# Nanobody design against the PX domain of Candida albicans MVP1

This site on the PX domain of the sorting nexin MVP1 poses a mixed chemical problem. Aromatic and aliphatic side chains lie beside charged ones on a mostly helical surface, so a binder has to cover nonpolar atoms without burying charges that lack partners.

Target sequence: GIDLIKIKEVPEKEGIIFKHINYMITHDLKIGGTSSGTKKVIRRYSDFVWLMEYLLEKYPFRVIPGLPPKKFTGASPDSQFLQRRRRGLHRFLNQLIKHPILSQEPIVQSFLTVPTDLT

Starting nanobody: QLQLVESGGGLVQPGGSLRLSCAASGFRMRLHAMAWVRQPHGKGLEYIATILERLGIIWYSDSVKGRFTISRDNAKNTLYLQMNSLKPEDTAMYYCAKTELLPGLGIRLDYKGQGTQVTVSS

Backbone model:
């Protein structure tokens, strides 16, 4: 379908050898009545898990889009794993924003618009 | 069964401190924006503090900013409000509230408890 959202990995900062992978989500969807410009927010994998858990709690009898697997076992992720994860997160968000009911959920809209500090 | 139970209110002199607690059951508090709202006798509800740390949100009204601190222990499913430097105008019924975060950082009340009275008087 139509690609309404871009998602890309953001480089690690602060000089830590292994750190969190951050995802910059870019879109120009009309949320909150504004039409001015592109929106960008930073999220990490655990933020997507939180959103999915919220939706599962609120909609226990609906099919909620799935997330790519959380990496298991202490092995360092390779580039192929990270690429598959990014693609899965992208699919998850696109399925949410195309869904006639879930796209209208205020927490989904806030996930795409509320800026957060990296912590 | 959704339930919010506030405790920790009481009578305190101006300048004093109180710590309010709110035990939640029937839902996972960590998934929701939670708020403290207060109602002075004969007046409307005032939102005073909101927390949804997953999205980086901790907000205070100007009337309490710098004096009150909202926090929660998600493992105990409990919300807290530390109130310092209390003033007579802080006298009110204090409610723990489960809220929904709206686009543009608005909030909508979903459910509130029965409240705990705070009275600040000499």
């Amino acid at each position: 379908g139509i690609d309404l959202i871009k998602i890309k990995e953001v480089p690690e900062k602060e000089g830590i050898i292994f750190k969190h992978i951050n995802y910059m989500i870019t879109h120009d969807l009309k949320i909150g009545g504004t039409s001015s410009g592109t929106k960008k927010v930073i999220r990490r994998y655990s933020d997507f898990v939180w959103l999915m858990e919220y939706l599962l709690e609120k909609y226990p009898f609906r099919v909620i889009p799935g997330l790519p697997p959380k990496k298991f076992t202490g092995a360092s992720p390779d580039s192929q794993f990270l690429q598959r994860r990014r693609r899965g997160l992208h699919r998850f968000l696109n399925q949410l924003i195309k869904h006639p009911i879930l796209s209208q959920e205020p927490i989904v809209q806030s996930f795409l618009t509320v800026p957060t500090d990296l912590t | 069964q959704l339930q919010l139970v506030e405790s920790g209110g009481g009578l305190v002199q101006p300048g004093g401190s109180l710590r309010l607690s709110c035990a939640a059951s029937g839902f996972r508090m960590r998934l929701h924006a939670m708020a403290w709202v207060r109602q002075p006798h004969g007046k409307g509800l005032e939102y005073i503090a909101t927390i949804l740390e997953r999205l980086g949100i901790i907000w205070y009204s100007d009337s309490v900013k710098g004096r009150f601190t909202i926090s929660r222990d998600n493992a105990k499913n409990t919300l807290y409000l530390q109130m310092n430097s209390l003033k007579p105008e802080d006298t009110a019924m204090y409610y723990c509230a489960k809220t929904e975060l709206l686009p543009g950082l608005g909030i909508r009340l979903d459910y509130k408890g029965q409240g705990t009275q705070v009275t600040v008087s000499s």

Numbering runs sequentially along each chain, not by an antibody scheme. All structures are computed, and each effect reported comes from a model's assessment of the predicted interface, not from measurement. Each variant is compared with the parent sequence, the best design up to that point.

## 1. I57->L

Bottom line on I57->L: predicted binding is about the same. Either isomer at binder position 57 rests against target V114, suggesting that this nonpolar contact tolerates different branching. The change is not kept.

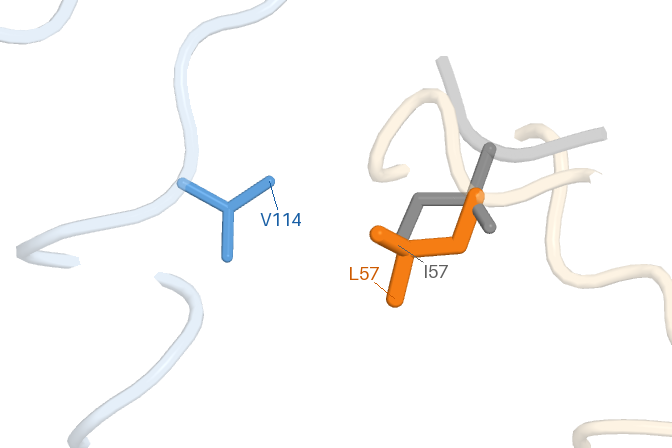
I57->L beside target V114, with the old side chain in gray, the new one in orange and the target in blue. Throughout, dashed lines are the polar contacts of just the one model drawn; the text goes by what most predictions agree on, which may be fewer bonds.

## 2. H32->Y

Per the model, H32->Y probably boosts affinity slightly. Like histidine, the binder's tyrosine lies against target Y54 and hydrogen-bonds to E57, but it also packs against E57. The larger ring may fit this helix better, and binder R28 gains a salt bridge to target E53. This variant becomes the parent sequence.

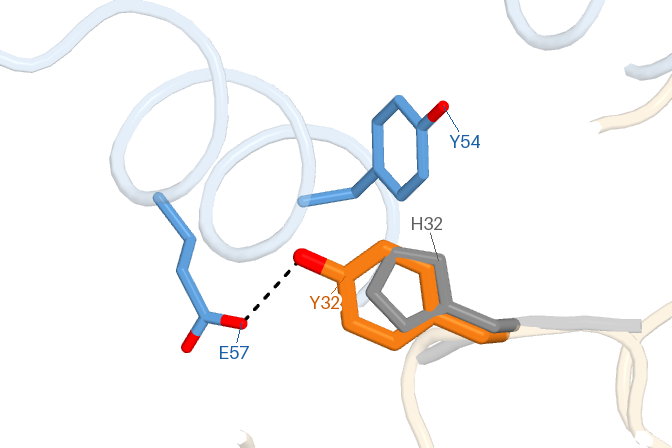
H32->Y with target Y54 and E57.

## 3. R30->Y/Y32->H/E53->D

If R30->Y/Y32->H/E53->D is made, the binder is expected to bind worse. Binder Y30 trades a salt bridge with target E53 for a hydrogen bond and adds packing against W50. Binder H32 still hydrogen-bonds to target E57 but loses the packing against Y54 and E57, a possible cause of the decline. Binder position 53 has no stable contact. The parent sequence stands.

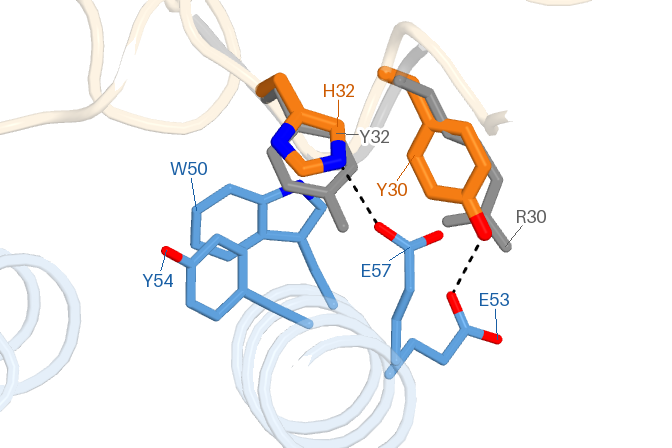
R30->Y/Y32->H with target W50, E53, Y54 and E57.

## 4. I107->V

Bottom line on I107->V: modelled binding is essentially unaffected. Neither residue at binder position 107 consistently touches the target, which may be why losing a methyl group matters little. The change is set aside.

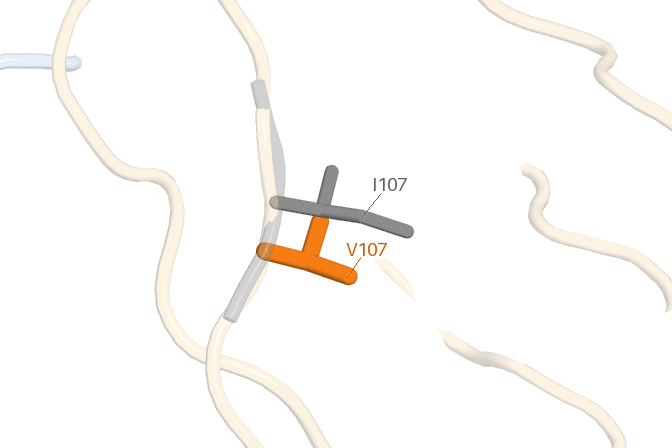
I107->V, with no target residue near enough to draw.

## 5. R30->Y/E53->D/R108->K

Per the model, R30->Y/E53->D/R108->K probably raises affinity a little. Binder Y30 keeps the backbone hydrogen bond to target W50, adds packing there, and hydrogen-bonds to target E53 in place of the salt bridge. Binder positions 53 and 108 make no lasting contact, while L55 and I57 gain contact with target S110 and V114, respectively. No change is isolated, and all three carry forward.

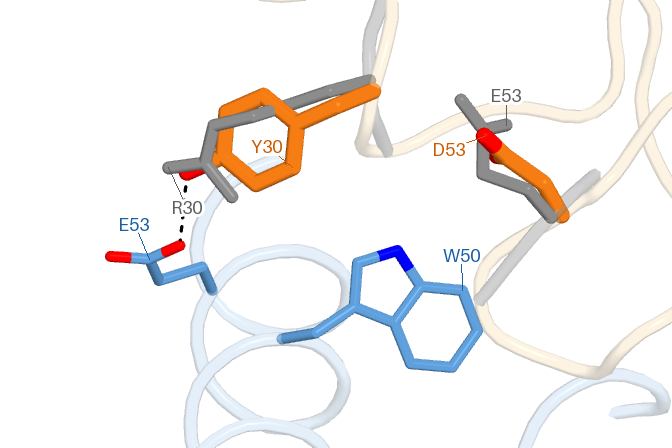
R30->Y/E53->D with target W50 and E53.

## 6. E100->W

With E100->W, the binder is predicted to bind about equally well. Binder E100 forms a salt bridge with target K58 but sits near the like charge of target E105. Tryptophan removes both interactions and lies against target Y54 and K58, so gains and losses may cancel. E100 stays.

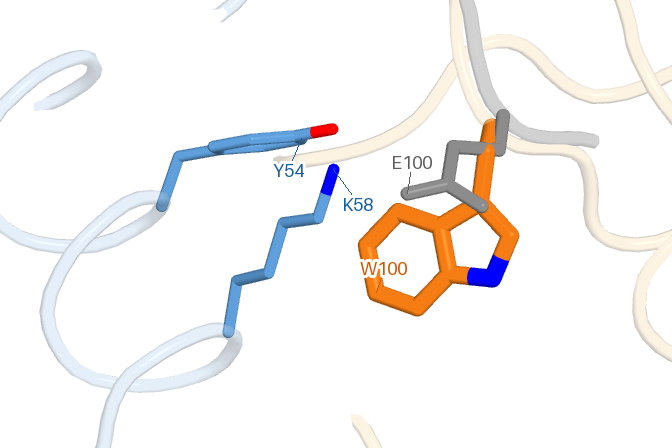
E100->W with target Y54 and K58.

## 7. L55->M

Bottom line on L55->M: poorer predicted binding. Binder L55 sits against target W50 and S110, and methionine extends to V114 as well. However, binder I57 loses its own contact with V114, and R28 loses its salt bridge to target E53. The longer, more flexible chain may unsettle the fit, and it is not kept.

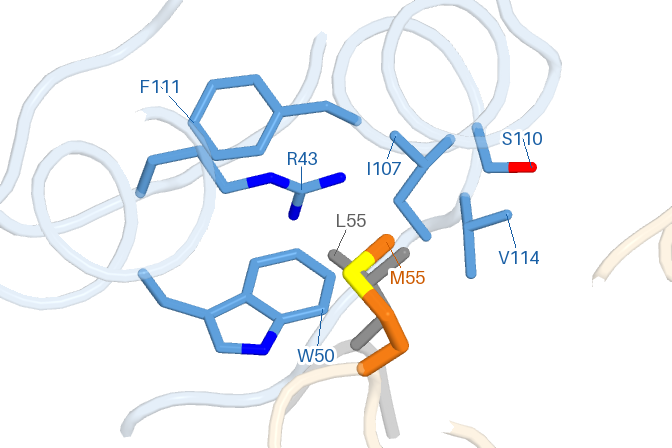
L55->M among target R43, W50, I107, S110, F111 and V114.

## 8. Y30->W/L55->I/L102->I

Per the model, Y30->W/L55->I/L102->I probably lowers affinity sharply. Binder W30 retains its contacts with target W50 but packs against E53 without the hydrogen bond. Binder I55 still meets target W50 and S110, and position 102 still only grazes target P106. Salt bridges from binder R28 to target E53 and from E100 to target K58 disappear, as does binder I57's contact with V114. This suggests a wider shift that cannot be assigned to one change, and none is kept.

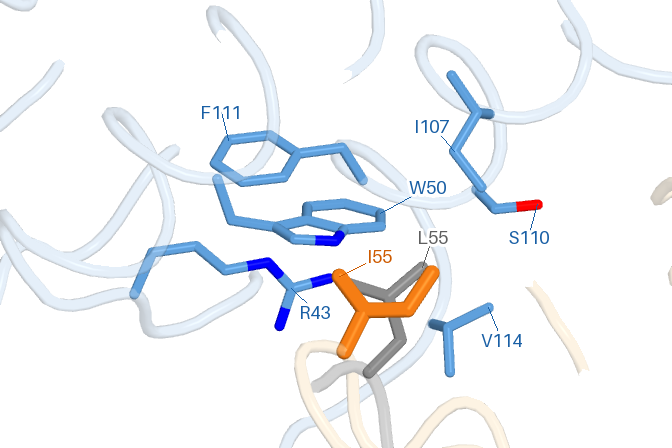
L55->I among target R43, W50, I107, S110, F111 and V114.

## 9. L109->I

If L109->I is made, the binder is expected to bind slightly better. Binder position 109 has no stable target contact before or after, so the contacts do not explain the gain. I109 joins the parent sequence.

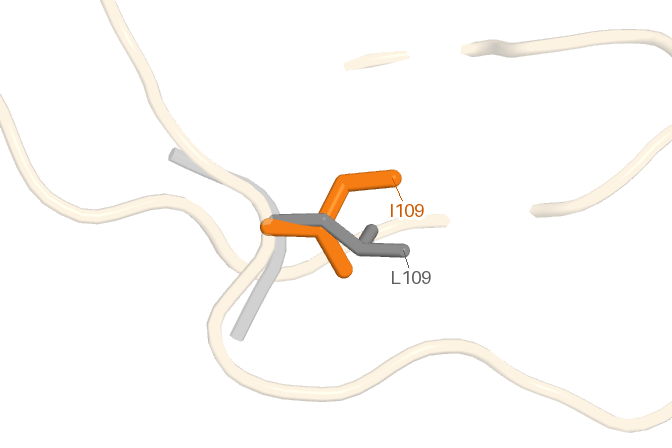
L109->I, with no target residue within drawing range.

## 10. I57->L/L105->G/I107->V

Bottom line on I57->L/L105->G/I107->V: computed binding hardly moves. Binder L57 maintains contact with target V114, glycine at 105 gives it up, and position 107 stays off the interface. Binder R54 also loses its hydrogen bond to target S46 and its packing against D47. These contacts appear dispensable here. The parent sequence is retained.

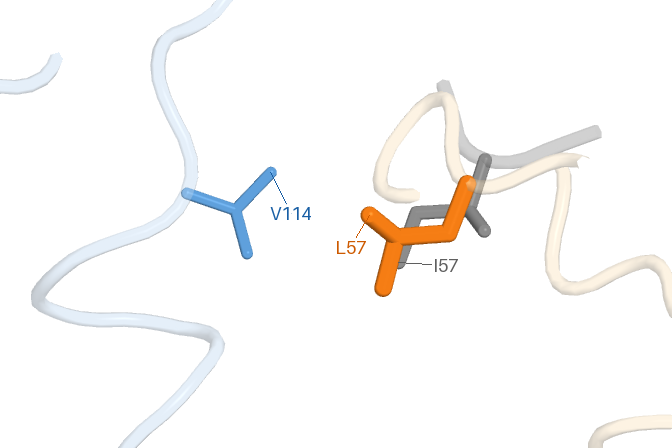
I57->L next to target V114.

## 11. A33->P/R54->H/I57->L

Per the model, A33->P/R54->H/I57->L probably leaves affinity about where it is. Binder H54 stays against target W50 but loses arginine's contacts with S46 and D47, including the salt bridge. Binder P33 makes no steady contact, and L57 still meets target V114. New packing from binder L52 and L55 onto target W50 and F111, respectively, may offset the polar losses. Nothing carries forward.

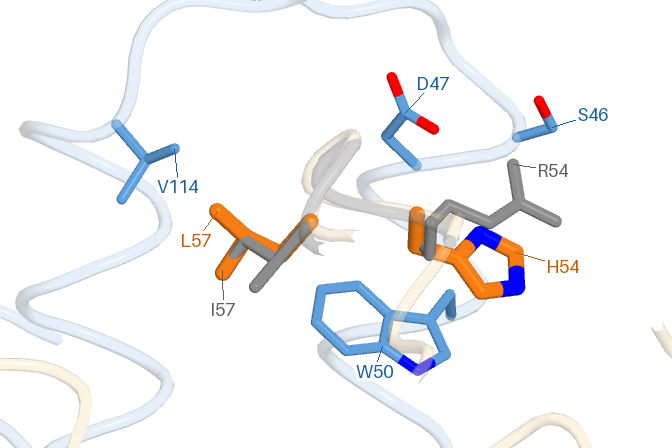
R54->H/I57->L with target S46, D47, W50 and V114.

## 12. L101->Q/L102->I/L105->D

If L101->Q/L102->I/L105->D is made, binding is predicted to weaken. Binder Q101 exchanges packing against target P106 and I107 for a hydrogen bond to S110. Binder D105 loses leucine's contact with target V114, while position 102 still only brushes P106. Polar groups probably suit this nonpolar patch poorly, though their effects are not separated. The changes are dropped.

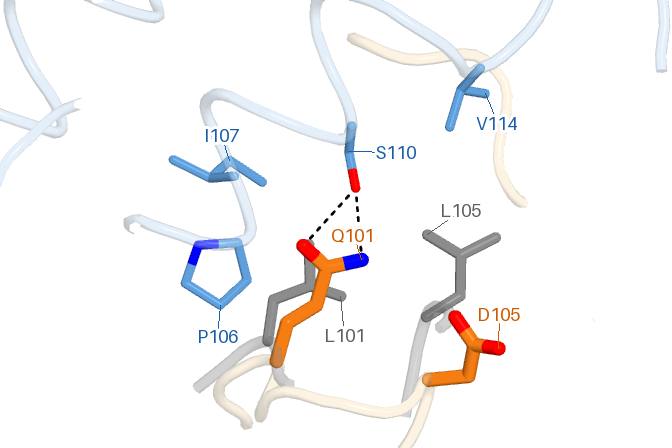
L101->Q/L105->D with target P106, I107, S110 and V114.

## 13. Y30->R/Y32->H/D53->E

Bottom line on Y30->R/Y32->H/D53->E: weaker modelled binding. Binder R30 recovers its salt bridge to target E53, but the tyrosines' packing against target W50 and Y54 is gone. Binder position 53 still has no steady partner. The charge pair seems not to repay the lost aromatic contact, and the parent sequence stands.

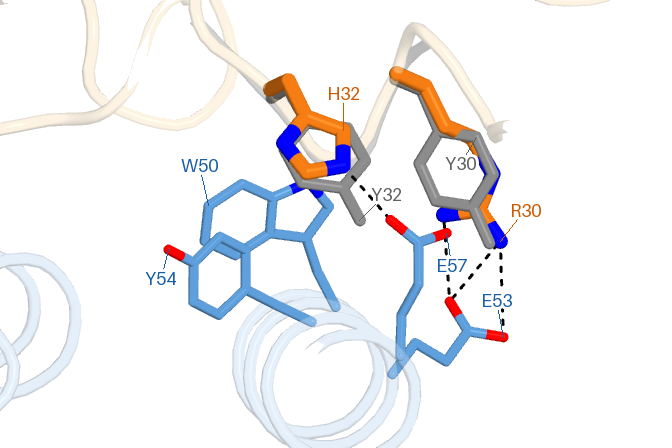
Y30->R/Y32->H with target W50, E53, Y54 and E57.

## 14. A33->P/L52->N/K108->R

Per the model, A33->P/L52->N/K108->R probably reduces affinity greatly. In the parent sequence, binder L52 lightly touches target W50 and I107, while A33 and K108 have no stable contact. The variant cannot be placed reliably on the target, so its contacts are unknown. A polar asparagine might disrupt nonpolar packing around position 52, but that is conjecture. The variant is discarded.

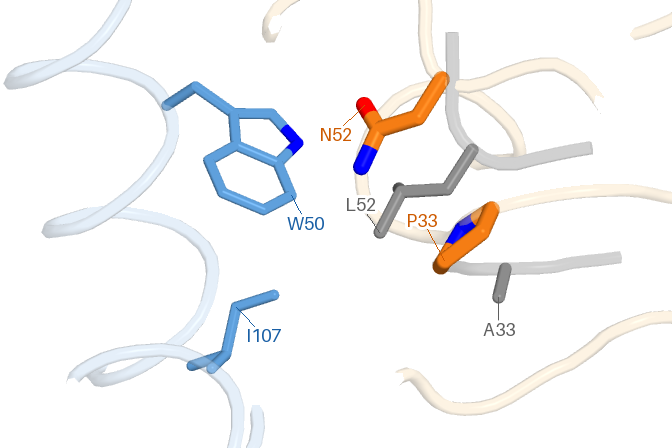
L52->N/A33->P with target W50 and I107.

## 15. Y32->H/I57->L/I107->V

With Y32->H/I57->L/I107->V, the binder is expected to bind about as well. Binder H32 keeps the hydrogen bond to target E57 but loses contact with Y54. Binder L57 remains on target V114, and position 107 has no steady partner. Added packing by binder L52 on target W50 and by L55 on target F111 might compensate. The changes are not adopted.

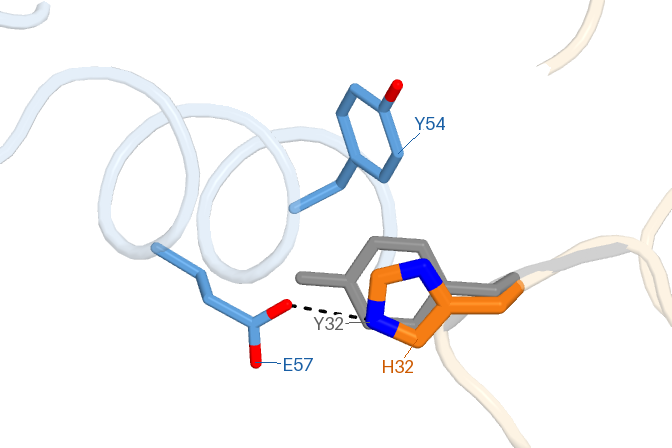
Y32->H with target Y54 and E57.

## 16. Y32->H/D53->E/L105->G

Bottom line on Y32->H/D53->E/L105->G: poorer computed binding. Binder H32 loses the packing against target Y54, G105 cannot reach target V114, and position 53 stays out of contact. Each loss is tolerated in another combination (variants 15 and 10), so they may add up here, or the accompanying changes may matter. The parent sequence is retained.

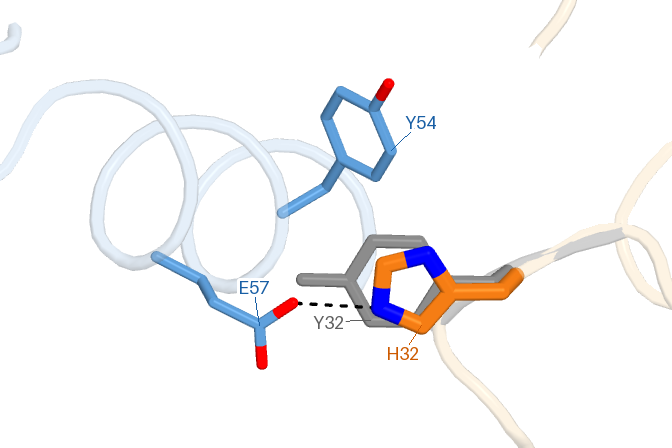
Y32->H beside target Y54 and E57.

## 17. I57->L

Per the model, I57->L probably does little to affinity in the current parent sequence. Leucine takes over isoleucine's contact with target V114, while binder L105 slips away from that residue. As in variant 1, the isomers look interchangeable, and I57 stays.

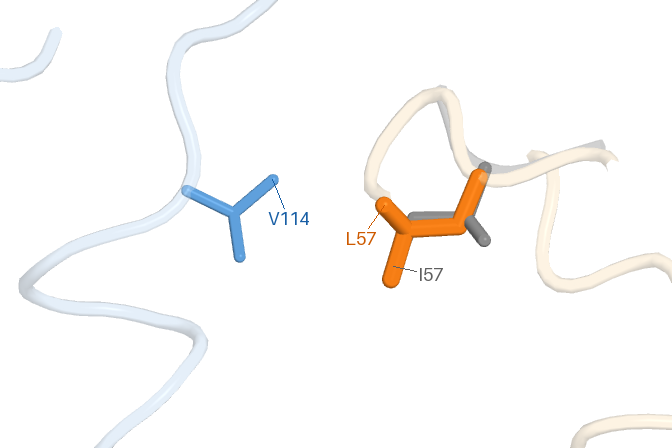
I57->L against target V114.

## 18. Y32->H/I57->L/K108->R

If Y32->H/I57->L/K108->R is made, the binder is predicted to bind worse. Binder H32 loses contact with target Y54, and R28 loses its salt bridge to target E53. Binder L57 holds target V114, and position 108 has no stable contact. Since I57->L alone is neutral, the cost probably involves H32, R108 or both. None is kept.

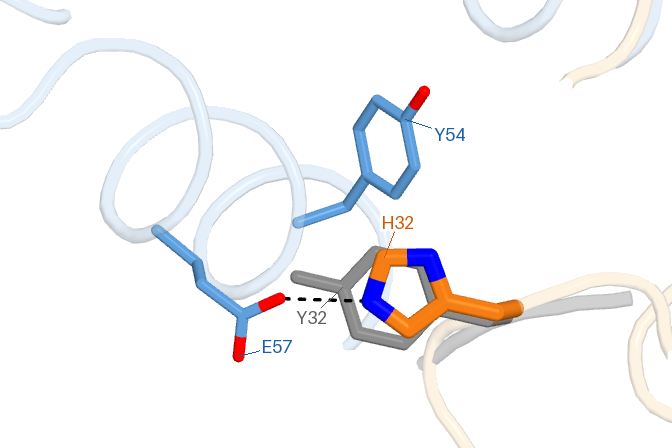
Y32->H near target Y54 and E57.

## 19. A33->P/I57->L/I107->V

Bottom line on A33->P/I57->L/I107->V: improved predicted binding. Binder L57 preserves the contact with target V114, positions 33 and 107 make no steady contact, and binder L52 settles against target W50. The changes at 57 and 107 are each neutral alone, hinting that proline helps, perhaps by restricting the backbone beside binder Y32. However, it is never tested by itself. All three carry forward.

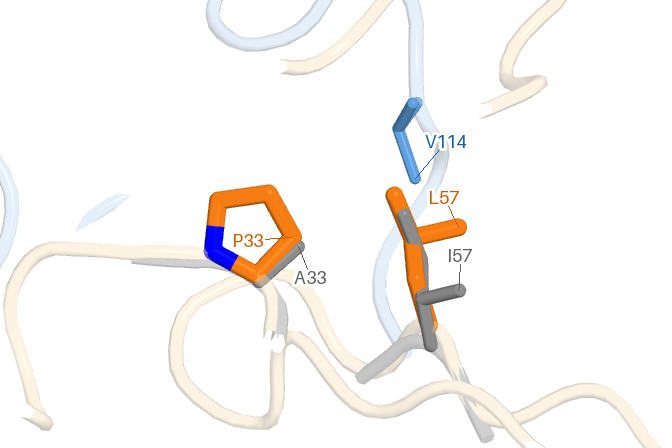
I57->L/A33->P with target V114.

## What this target wants from a binder

Variant 19 is the best design overall and is predicted to bind far better than the start. It carries R30->Y/H32->Y/A33->P/E53->D/I57->L/I107->V/R108->K/L109->I.

Final sequence: QLQLVESGGGLVQPGGSLRLSCAASGFRMYLYPMAWVRQPHGKGLEYIATILDRLGLIWYSDSVKGRFTISRDNAKNTLYLQMNSLKPEDTAMYYCAKTELLPGLGVKIDYKGQGTQVTVSS

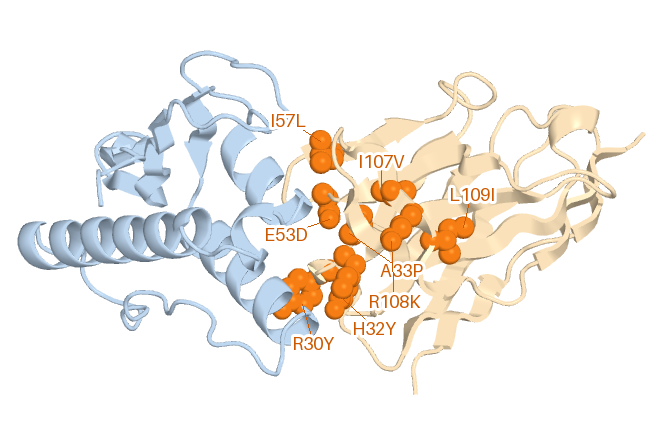
The whole final complex, with the target in pale blue, the binder in pale orange and side chains that differ from the start as orange spheres.

The predictions favor side chains that both pack and hydrogen-bond along the target helix bearing W50, E53, Y54 and E57. Tyrosines at binder positions 30 and 32 do this, supported by packing from L31 and salt bridges from R28. Elsewhere they favor aliphatic cover: binder L52 and L55 on target W50, L55 also on target S110 and F111, L101 on target P106 and I107, and leucine or isoleucine at 57 on target V114.

Binder R54, E100 and L105 also touch the target, but each is replaced without predicted cost in at least one variant. Positions without direct contact deserve attention too, with isoleucine slightly favored at 109 and proline possibly helpful at 33.

The predictions argue against methionine at binder position 55 and, in most combinations, histidine at 32. With less certainty, because these changes come in groups, they also disfavor polar replacements at 52, 101 and 105, and the combination of W30, I55 and I102.